# Substitutions in a minibinder against ribosomal RNA methyltransferase H

The target was ribosomal RNA large subunit methyltransferase H from *Legionella pneumophila*.

Target sequence: MLKITIITLGNKMPDWVNSGVNEYAKRFHDGIQIKLIEIPLLRRNKSSDLARILEKESALTKDALPANARLIALDMLGKSFSSEELALKLTQLQQISSHLCFIIGGPEGLSNEILTLCDERWSLSKLTLPHPLVRIILLESLYRAWSIINNHPYHK

Starting binder: SKEEEKKKREARKLIKEMIKALEKLAGINGDEALERFLNGFDLNSKIHREMGKSIAEHLIEKAEEKGMDTKPFKDFYDFLN

Predicted structure:
Amino acid sequence: MLKITIITLGNKMPDWVNSGVNEYAKRFHDGIQIKLIEIPLLRRNKSSDLARILEKESALTKDALPANARLIALDMLGKSFSSEELALKLTQLQQISSHLCFIIGGPEGLSNEILTLCDERWSLSKLTLPHPLVRIILLESLYRAWSIINNHPYHK
Amino acid sequence: SKEEEKKKREARKLIKEMIKALEKLAGINGDEALERFLNGFDLNSKIHREMGKSIAEHLIEKAEEKGMDTKPFKDFYDFLN
Repeated sequence: MLKITIITLGNKMPDWVNSGVNEYAKRFHDGIQIKLIEIPLLRRNKSSDLARILEKESALTKDALPANARLIALDMLGKSFSSEELALKLTQLQQISSHLCFIIGGPEGLSNEILTLCDERWSLSKLTLPHPLVRIILLESLYRAWSIINNHPYHK
Repeated sequence: SKEEEKKKREARKLIKEMIKALEKLAGINGDEALERFLNGFDLNSKIHREMGKSIAEHLIEKAEEKGMDTKPFKDFYDFLN
């Protein structure tokens, strides 16, 4: 049993975002357990001190980190994987850890403090994705990789 | 249904043009995650239609920032409406 926790900035997502997350998460019922933790995305306006907002969001993210998980930051400069490469990577990770934790930052990305705590940095897209989509695309990418490991038709 | 099939064919045509434009916008290797989503796009899925709108809107912004052609992204956005 592999546990995957996804910590993401952004609660109060539109219904279609939540539906997209649930659609892929429910497909992992064998061998992988998915848990989503949403960190409040603080409001930014013209008078906001962005540095203070990012510091507070990072503190909340840090508090949510599981103690014994392998921490994987989603960062634009991280390593990219094809579906086949990701399947191999997941197989390797299962051999060294029972718990993976992916961390998705807000629109401004992850702080250096959070990045420094992470064991790995991965990239889903070379283009900046719309922030609410990152969680859905991560789950789709992970499910596709899982289907390759299990030889399930989804990956075809 | 002939009308359903026509819409699916139109969607596939628009997606092909959008992927071509996306590859120019993203550079040498394109964007695997977005291209994978678009290649598997299901017009009958509300989730896919909403994701497609969000992606198209985002790519319009990126193309405008770079002074690149927005038409393929706008055409797909308008088709999904």

Every structure and binding outcome here was computed, not measured.

## Alanine 26 to serine, glutamate 32 to lysine, isoleucine 55 to lysine

With these substitutions, predicted binding came out far weaker than for the starting design, which remained the reference. The original residues had rested against target Leu127, Ser82 and Leu133, respectively, but the candidate could not be placed reliably. Putting a charge beside hydrophobic Leu133 was a plausible cause, though not an isolated one.

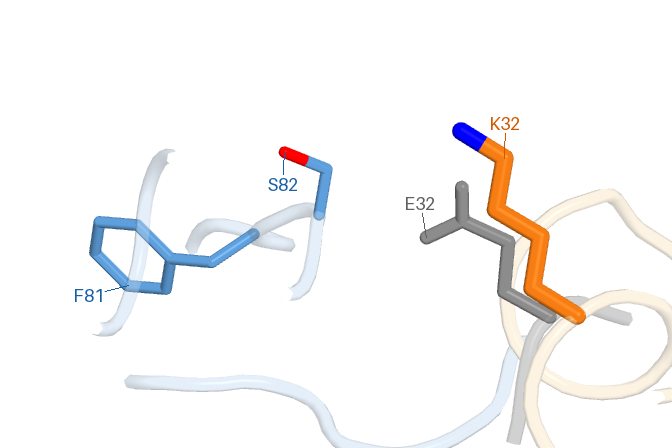
Glutamate 32 to lysine, overlaid on the earlier pose near target Phe81 and Ser82 (old side chain gray, new orange, target blue). Each close-up shows one of several predicted models, with close polar atoms joined by dashes; the text goes by what most predictions agree on, which may be fewer bonds.

## Leucine 59 to phenylalanine

When leucine 59 became phenylalanine, predicted binding improved. The leucine, on the binder's third helix, had only grazed target Leu127, whereas the larger ring packed against it, probably burying more hydrophobic surface. Elsewhere, binder Arg36 traded its bonds to target Glu140 and Ser141 for a hydrogen bond to Ser83. This candidate became the reference.

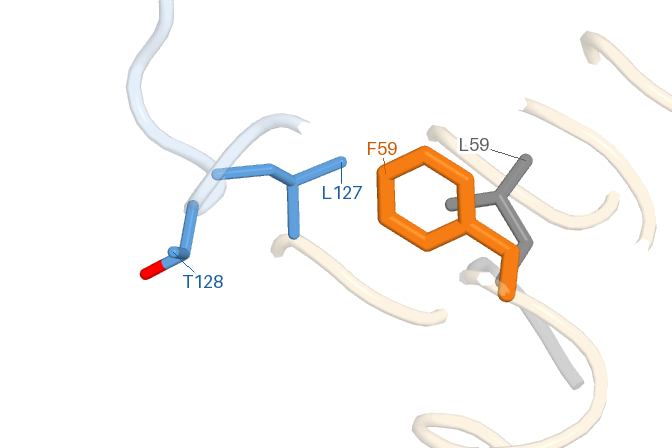
Leucine 59 to phenylalanine, with target Leu127 and Thr128.

## Isoleucine 28 to tryptophan, serine 54 to phenylalanine, phenylalanine 59 to isoleucine

This combination was a predicted setback and was dropped. Binder Trp28 added contact with target Leu127, and Phe54 with target Pro130 and Pro132. However, binder Ile59 scarcely reached Leu127, like the earlier leucine, suggesting that the ring's reach mattered.

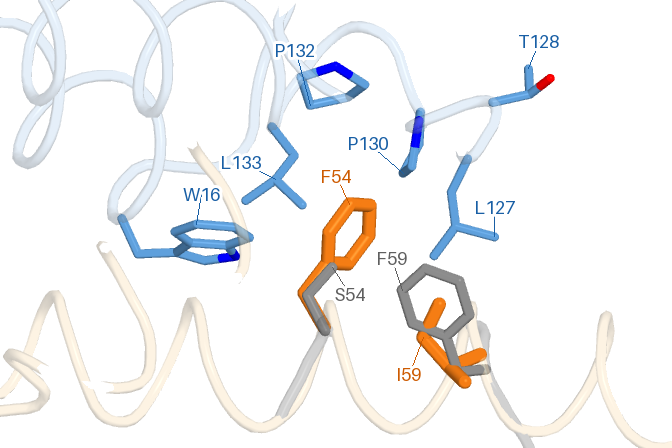
Serine 54 to phenylalanine and phenylalanine 59 to isoleucine, with target Trp16, Leu127, Pro130 and Leu133.

## Arginine 36 to serine, histidine 48 to valine, glutamate 50 to phenylalanine

Introducing these substitutions sharply decreased predicted affinity, so the reference stood. Binder Arg36 and His48 had hydrogen-bonded to target Ser83 and Tyr24; their replacements merely lay against target Arg144 and Glu23. Binder position 50 still met target Trp16. The lost hydrogen bonds may have contributed.

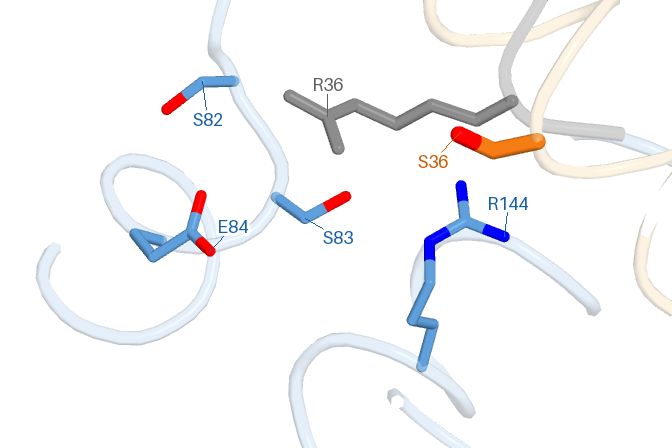
Arginine 36 to serine, with target Ser83 and Arg144.

## Arginine 36 to asparagine

After arginine 36 became asparagine, the modelled interface was plausibly more stable. On the binder's second helix, Asn36 kept the hydrogen bond to target Ser83 and added packing and a backbone hydrogen bond with target Arg144. A neutral amide probably suited that positive neighbour better than another arginine. Serine had also removed the charge, but without the Ser83 bond and alongside other substitutions. This candidate became the reference.

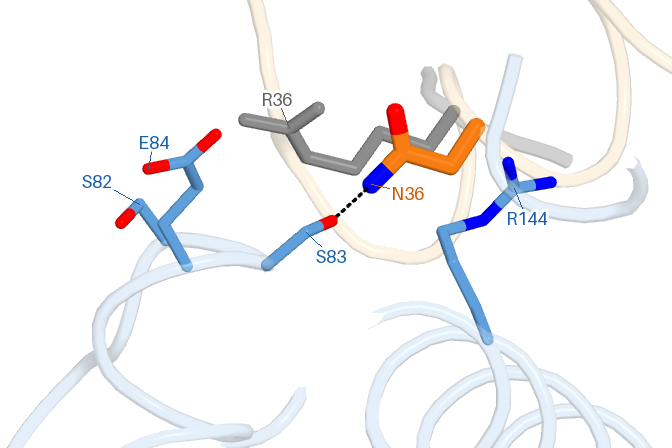
Arginine 36 to asparagine, with target Ser83 and Arg144.

## Aspartate 31 to glutamine

With glutamine replacing aspartate 31, predicted binding came out about equal, and the reference stayed. This binder loop residue switched its hydrogen bonds from target Ser83 to Ser125 and the Lys126 backbone. Binder Glu32 lost those same two partners, so gains and losses may have cancelled.

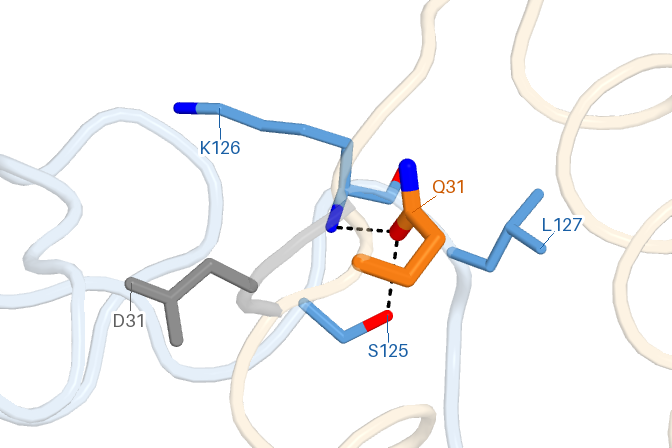
Aspartate 31 to glutamine near target Ser125, Lys126 and Leu127, with the old binder overlaid on the new pose.

## Leucine 25 to isoleucine

When leucine 25 became isoleucine, predicted binding was essentially unchanged. From the binder's first helix, either isomer only brushed target Leu127, leaving little to gain or lose. Leucine was retained.

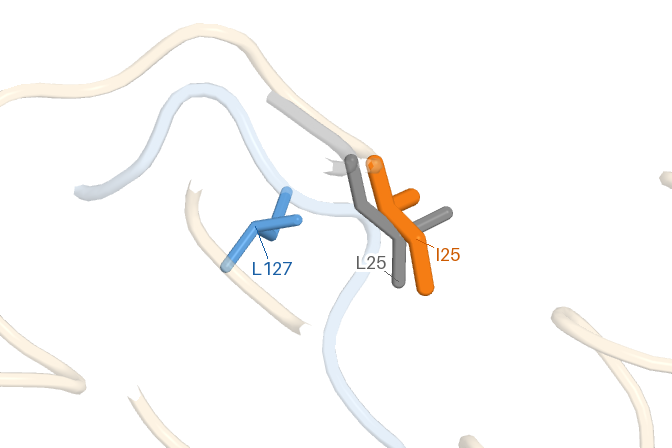
Leucine 25 to isoleucine, with target Leu127.

## Aspartate 31 to phenylalanine

Changing aspartate 31 to phenylalanine was predicted to be neutral and was not kept. The ring gave up the hydrogen bonds to target Ser83 and settled against Lys126 and Leu127. New packing apparently offset lost polar contacts, suggesting a tolerant loop position.

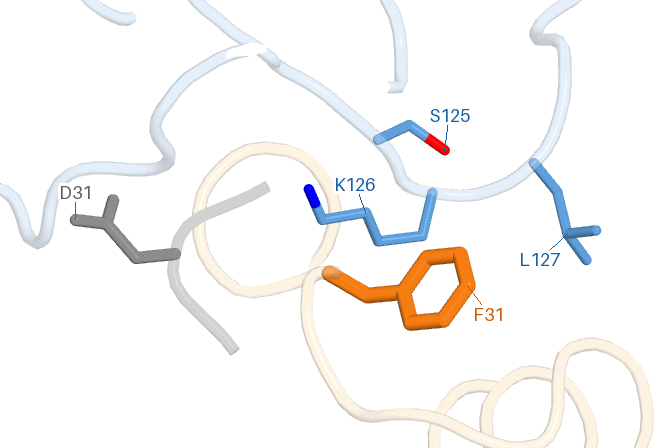
Aspartate 31 to phenylalanine near target Lys126 and Leu127, with the old binder overlaid on the new pose.

## Isoleucine 28 to proline, aspartate 31 to glutamine, phenylalanine 37 to leucine

Introducing this trio left predicted affinity about the same, and the reference held. Binder position 28 lost target Lys126, and position 31 lost its bonds to target Ser83. In possible compensation, binder Leu37 reached target Tyr24, Leu133 and Glu140 as well as Ile137, and binder Gly30 formed a backbone hydrogen bond with Lys126.

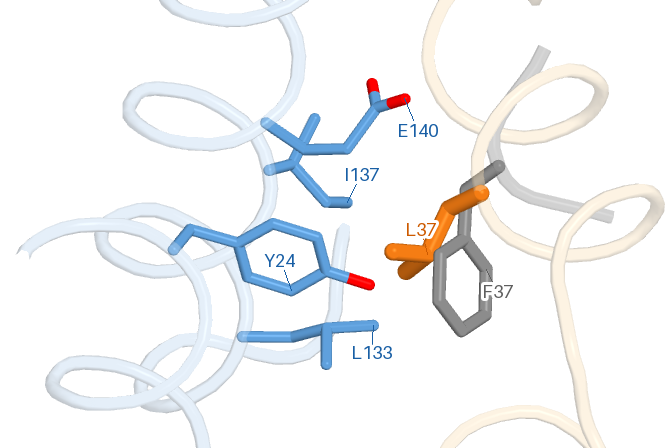
Phenylalanine 37 to leucine, with target Tyr24, Leu133, Ile137 and Glu140.

## Isoleucine 28 to valine, aspartate 31 to glutamate, methionine 51 to leucine

After these substitutions, the modelled interface was plausibly less stable, and none was kept. Binder Val28 hardly reached target Lys126, Glu31 lacked the bonds to target Ser83, and Leu51 lost target Ile136 while retaining Trp16, Leu133 and Ile137. Each substitution conserved chemistry but altered reach, and the losses may have added up.

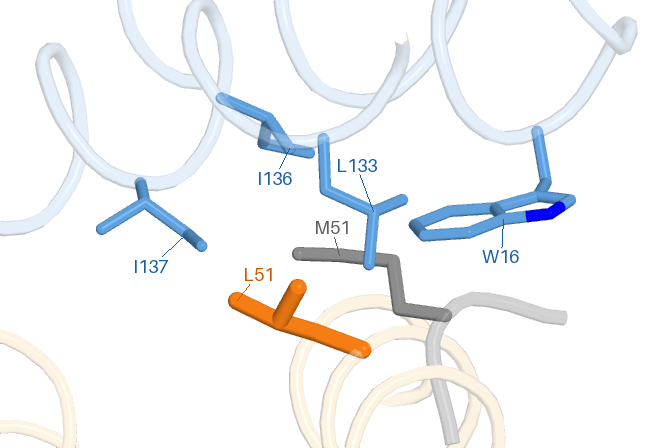
Methionine 51 to leucine, with target Trp16, Leu133, Ile136 and Ile137.

## Alanine 33 to aspartate

With aspartate replacing alanine 33, predicted binding came out far weaker. Both residues contacted target Leu124, but the binder shifted and its Ala26 lost target Leu127. Stripping water from a carboxylate is costly, which probably made aspartate a poor match for this hydrophobic neighbour. Alanine stayed.

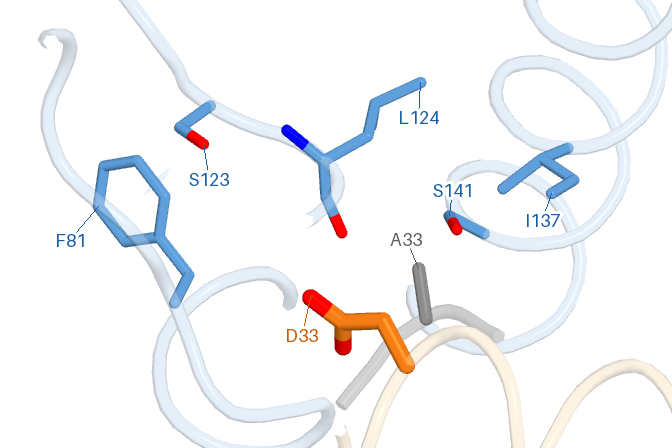
Alanine 33 to aspartate, with target Phe81, Leu124 and Ile137.

## Isoleucine 55 to glutamate

When isoleucine 55 became glutamate, predicted binding weakened greatly. The side chain still met target Leu133, but now brought a charge to a nonpolar contact. Together with the earlier lysine candidate, this suggested that the site disfavored either charge. Isoleucine was retained.

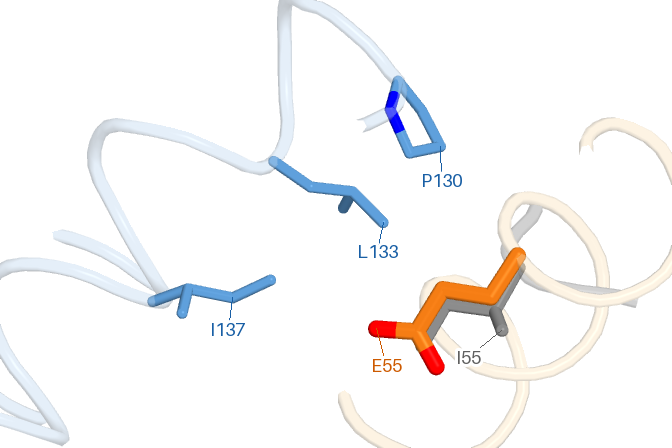
Isoleucine 55 to glutamate, with target Pro130, Leu133 and Ile137.

## Aspartate 31 to alanine, isoleucine 47 to phenylalanine, histidine 58 to glutamine

This set was a large predicted setback and was discarded. Binder Ala31 lost the bonds to target Ser83, while Phe47 left target Ser19 and reached Tyr24 and Ile136. Binder Gln58 preserved histidine's contacts with target Thr128 and Pro130. The contacts did not single out a cause for so large a decline.

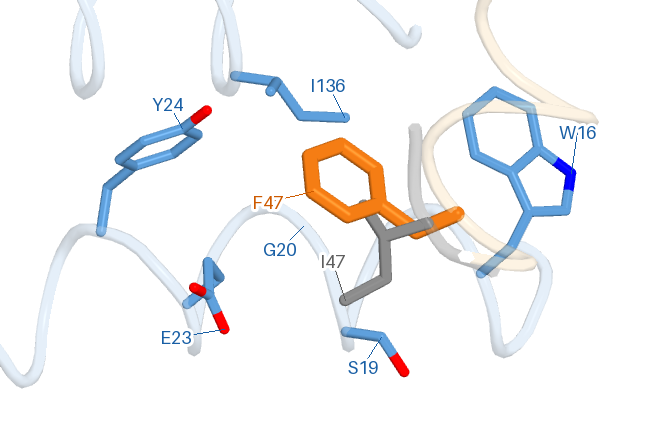
Isoleucine 47 to phenylalanine, with target Ser19, Gly20, Glu23, Tyr24 and Ile136.

## Isoleucine 47 to proline

Introducing proline in place of isoleucine 47 decreased predicted affinity, so the reference stood. Proline kept contact with target Ser19 and Glu23 but lost Gly20, and the pose shifted. Its constrained backbone may have disturbed how the binder's third helix sat.

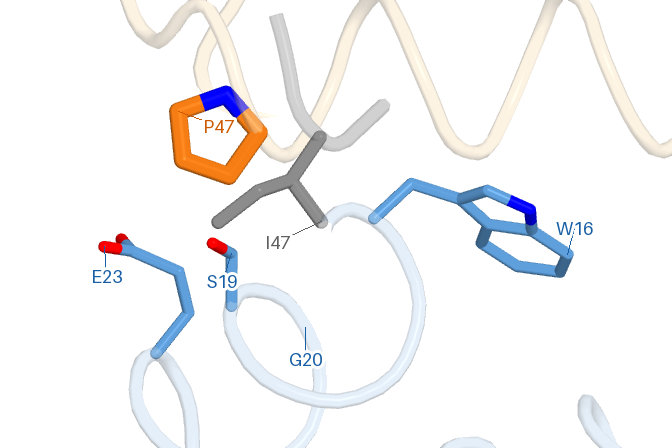
Isoleucine 47 to proline, with target Ser19, Gly20 and Glu23.

## Aspartate 31 to glutamine, isoleucine 47 to threonine, serine 54 to threonine

After these substitutions, the modelled interface was plausibly more stable, and the candidate became the reference. Binder Ser54 had only skimmed target Trp16, Pro130 and Leu133; threonine, one methyl group larger, packed against all three. Binder Thr47 kept only target Ser19, while Gln31 bonded to target Ser125 and touched Leu127. Glutamine alone had been neutral, which pointed to the threonines or a combined effect without separating them.

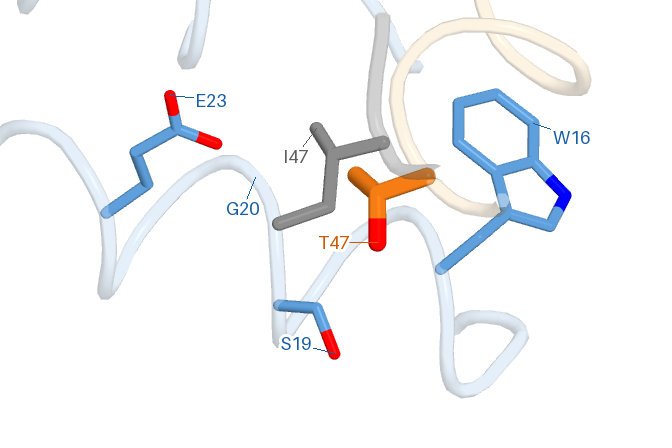
Isoleucine 47 to threonine, with target Ser19, Gly20 and Glu23.

## Asparagine 29 to serine

With serine replacing asparagine 29, predicted binding came out about equal to the reference, which was kept. Asparagine had just grazed target Lys126 and serine made no lasting contact, so this loop side chain probably contributed little.

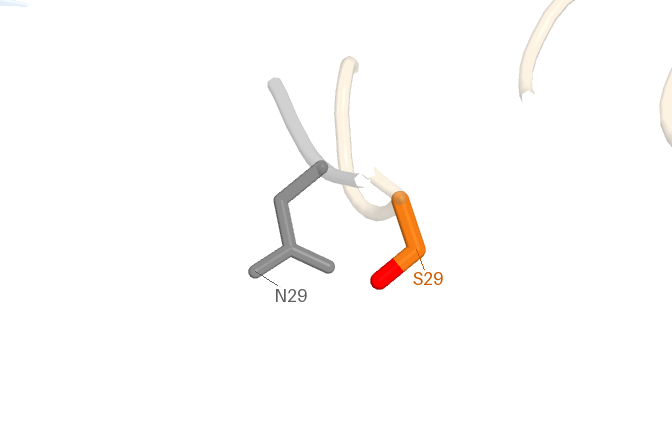
Asparagine 29 to serine, with no target residue near enough to draw.

## Glutamate 32 to tyrosine, alanine 33 to leucine, histidine 48 to asparagine

When these substitutions entered the reference, predicted binding weakened greatly. The binder adopted a different pose: position 32 left target Ser82 and Ser83 for a patch around Tyr24 and Glu140, Leu33 met target Leu133 and Ile136, and position 48 lost its hydrogen bond to target Glu23. The larger side chains perhaps could not fit the earlier arrangement. None was kept.

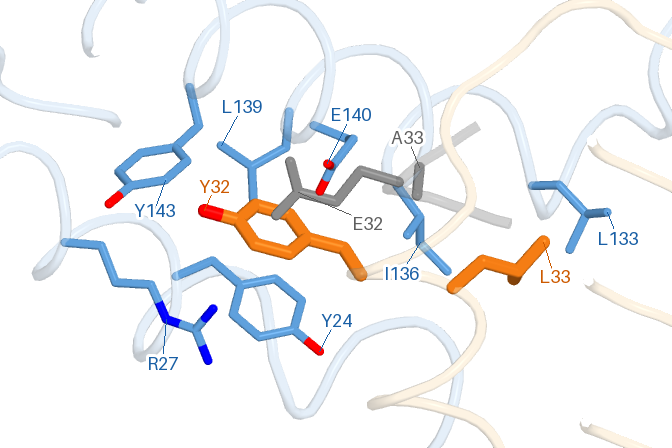
Glutamate 32 to tyrosine and alanine 33 to leucine near target Tyr24, Leu133, Ile136 and Glu140, with the old binder overlaid on the new pose.

## Histidine 58 to alanine

Changing histidine 58 to alanine was a large predicted setback. Histidine had hydrogen-bonded to the backbone of target Thr128 and lain along Thr128, Leu129 and Pro130. Alanine scarcely reached Pro130, suggesting that an anchor on this target loop had been removed. Histidine stayed.

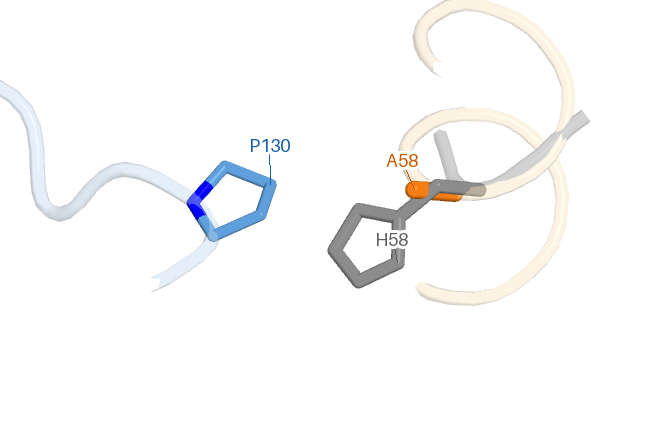
Histidine 58 to alanine near target Pro130, with the old binder overlaid on the new pose.

## The final design

The best design, predicted to bind far better than the start, combined aspartate 31 to glutamine, arginine 36 to asparagine, isoleucine 47 to threonine, serine 54 to threonine and leucine 59 to phenylalanine.

Final binder: SKEEEKKKREARKLIKEMIKALEKLAGINGQEALENFLNGFDLNSKTHREMGKTIAEHFIEKAEEKGMDTKPFKDFYDFLN

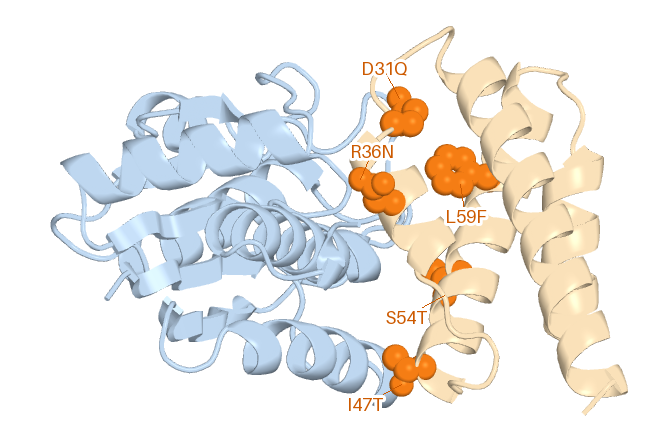
The final complex, with the target pale blue, the binder pale orange and the substituted side chains as orange spheres.

## What this target wanted from a binder

The predictions favored close, largely nonpolar packing from the binder's third helix: Met51, Thr54 and Ile55 around target Leu133, and an aromatic Phe59 against target Leu127. Binder His58 supplied both packing and a hydrogen bond at target Thr128.

On the binder's second helix, they favored a small, uncharged residue at 33, a hydrophobic one at 37, and a neutral hydrogen-bonding one at 36, near target Ser83 and Arg144. Binder positions 25, 29 and 31 tolerated the single substitutions tried.

The predictions argued against negative charge at binder positions 33 and 55, proline at 47 and truncation at 58. With less certainty, because the substitutions came in groups, they also disfavored lysine at 55, added bulk at 32 and 33, and replacing His48.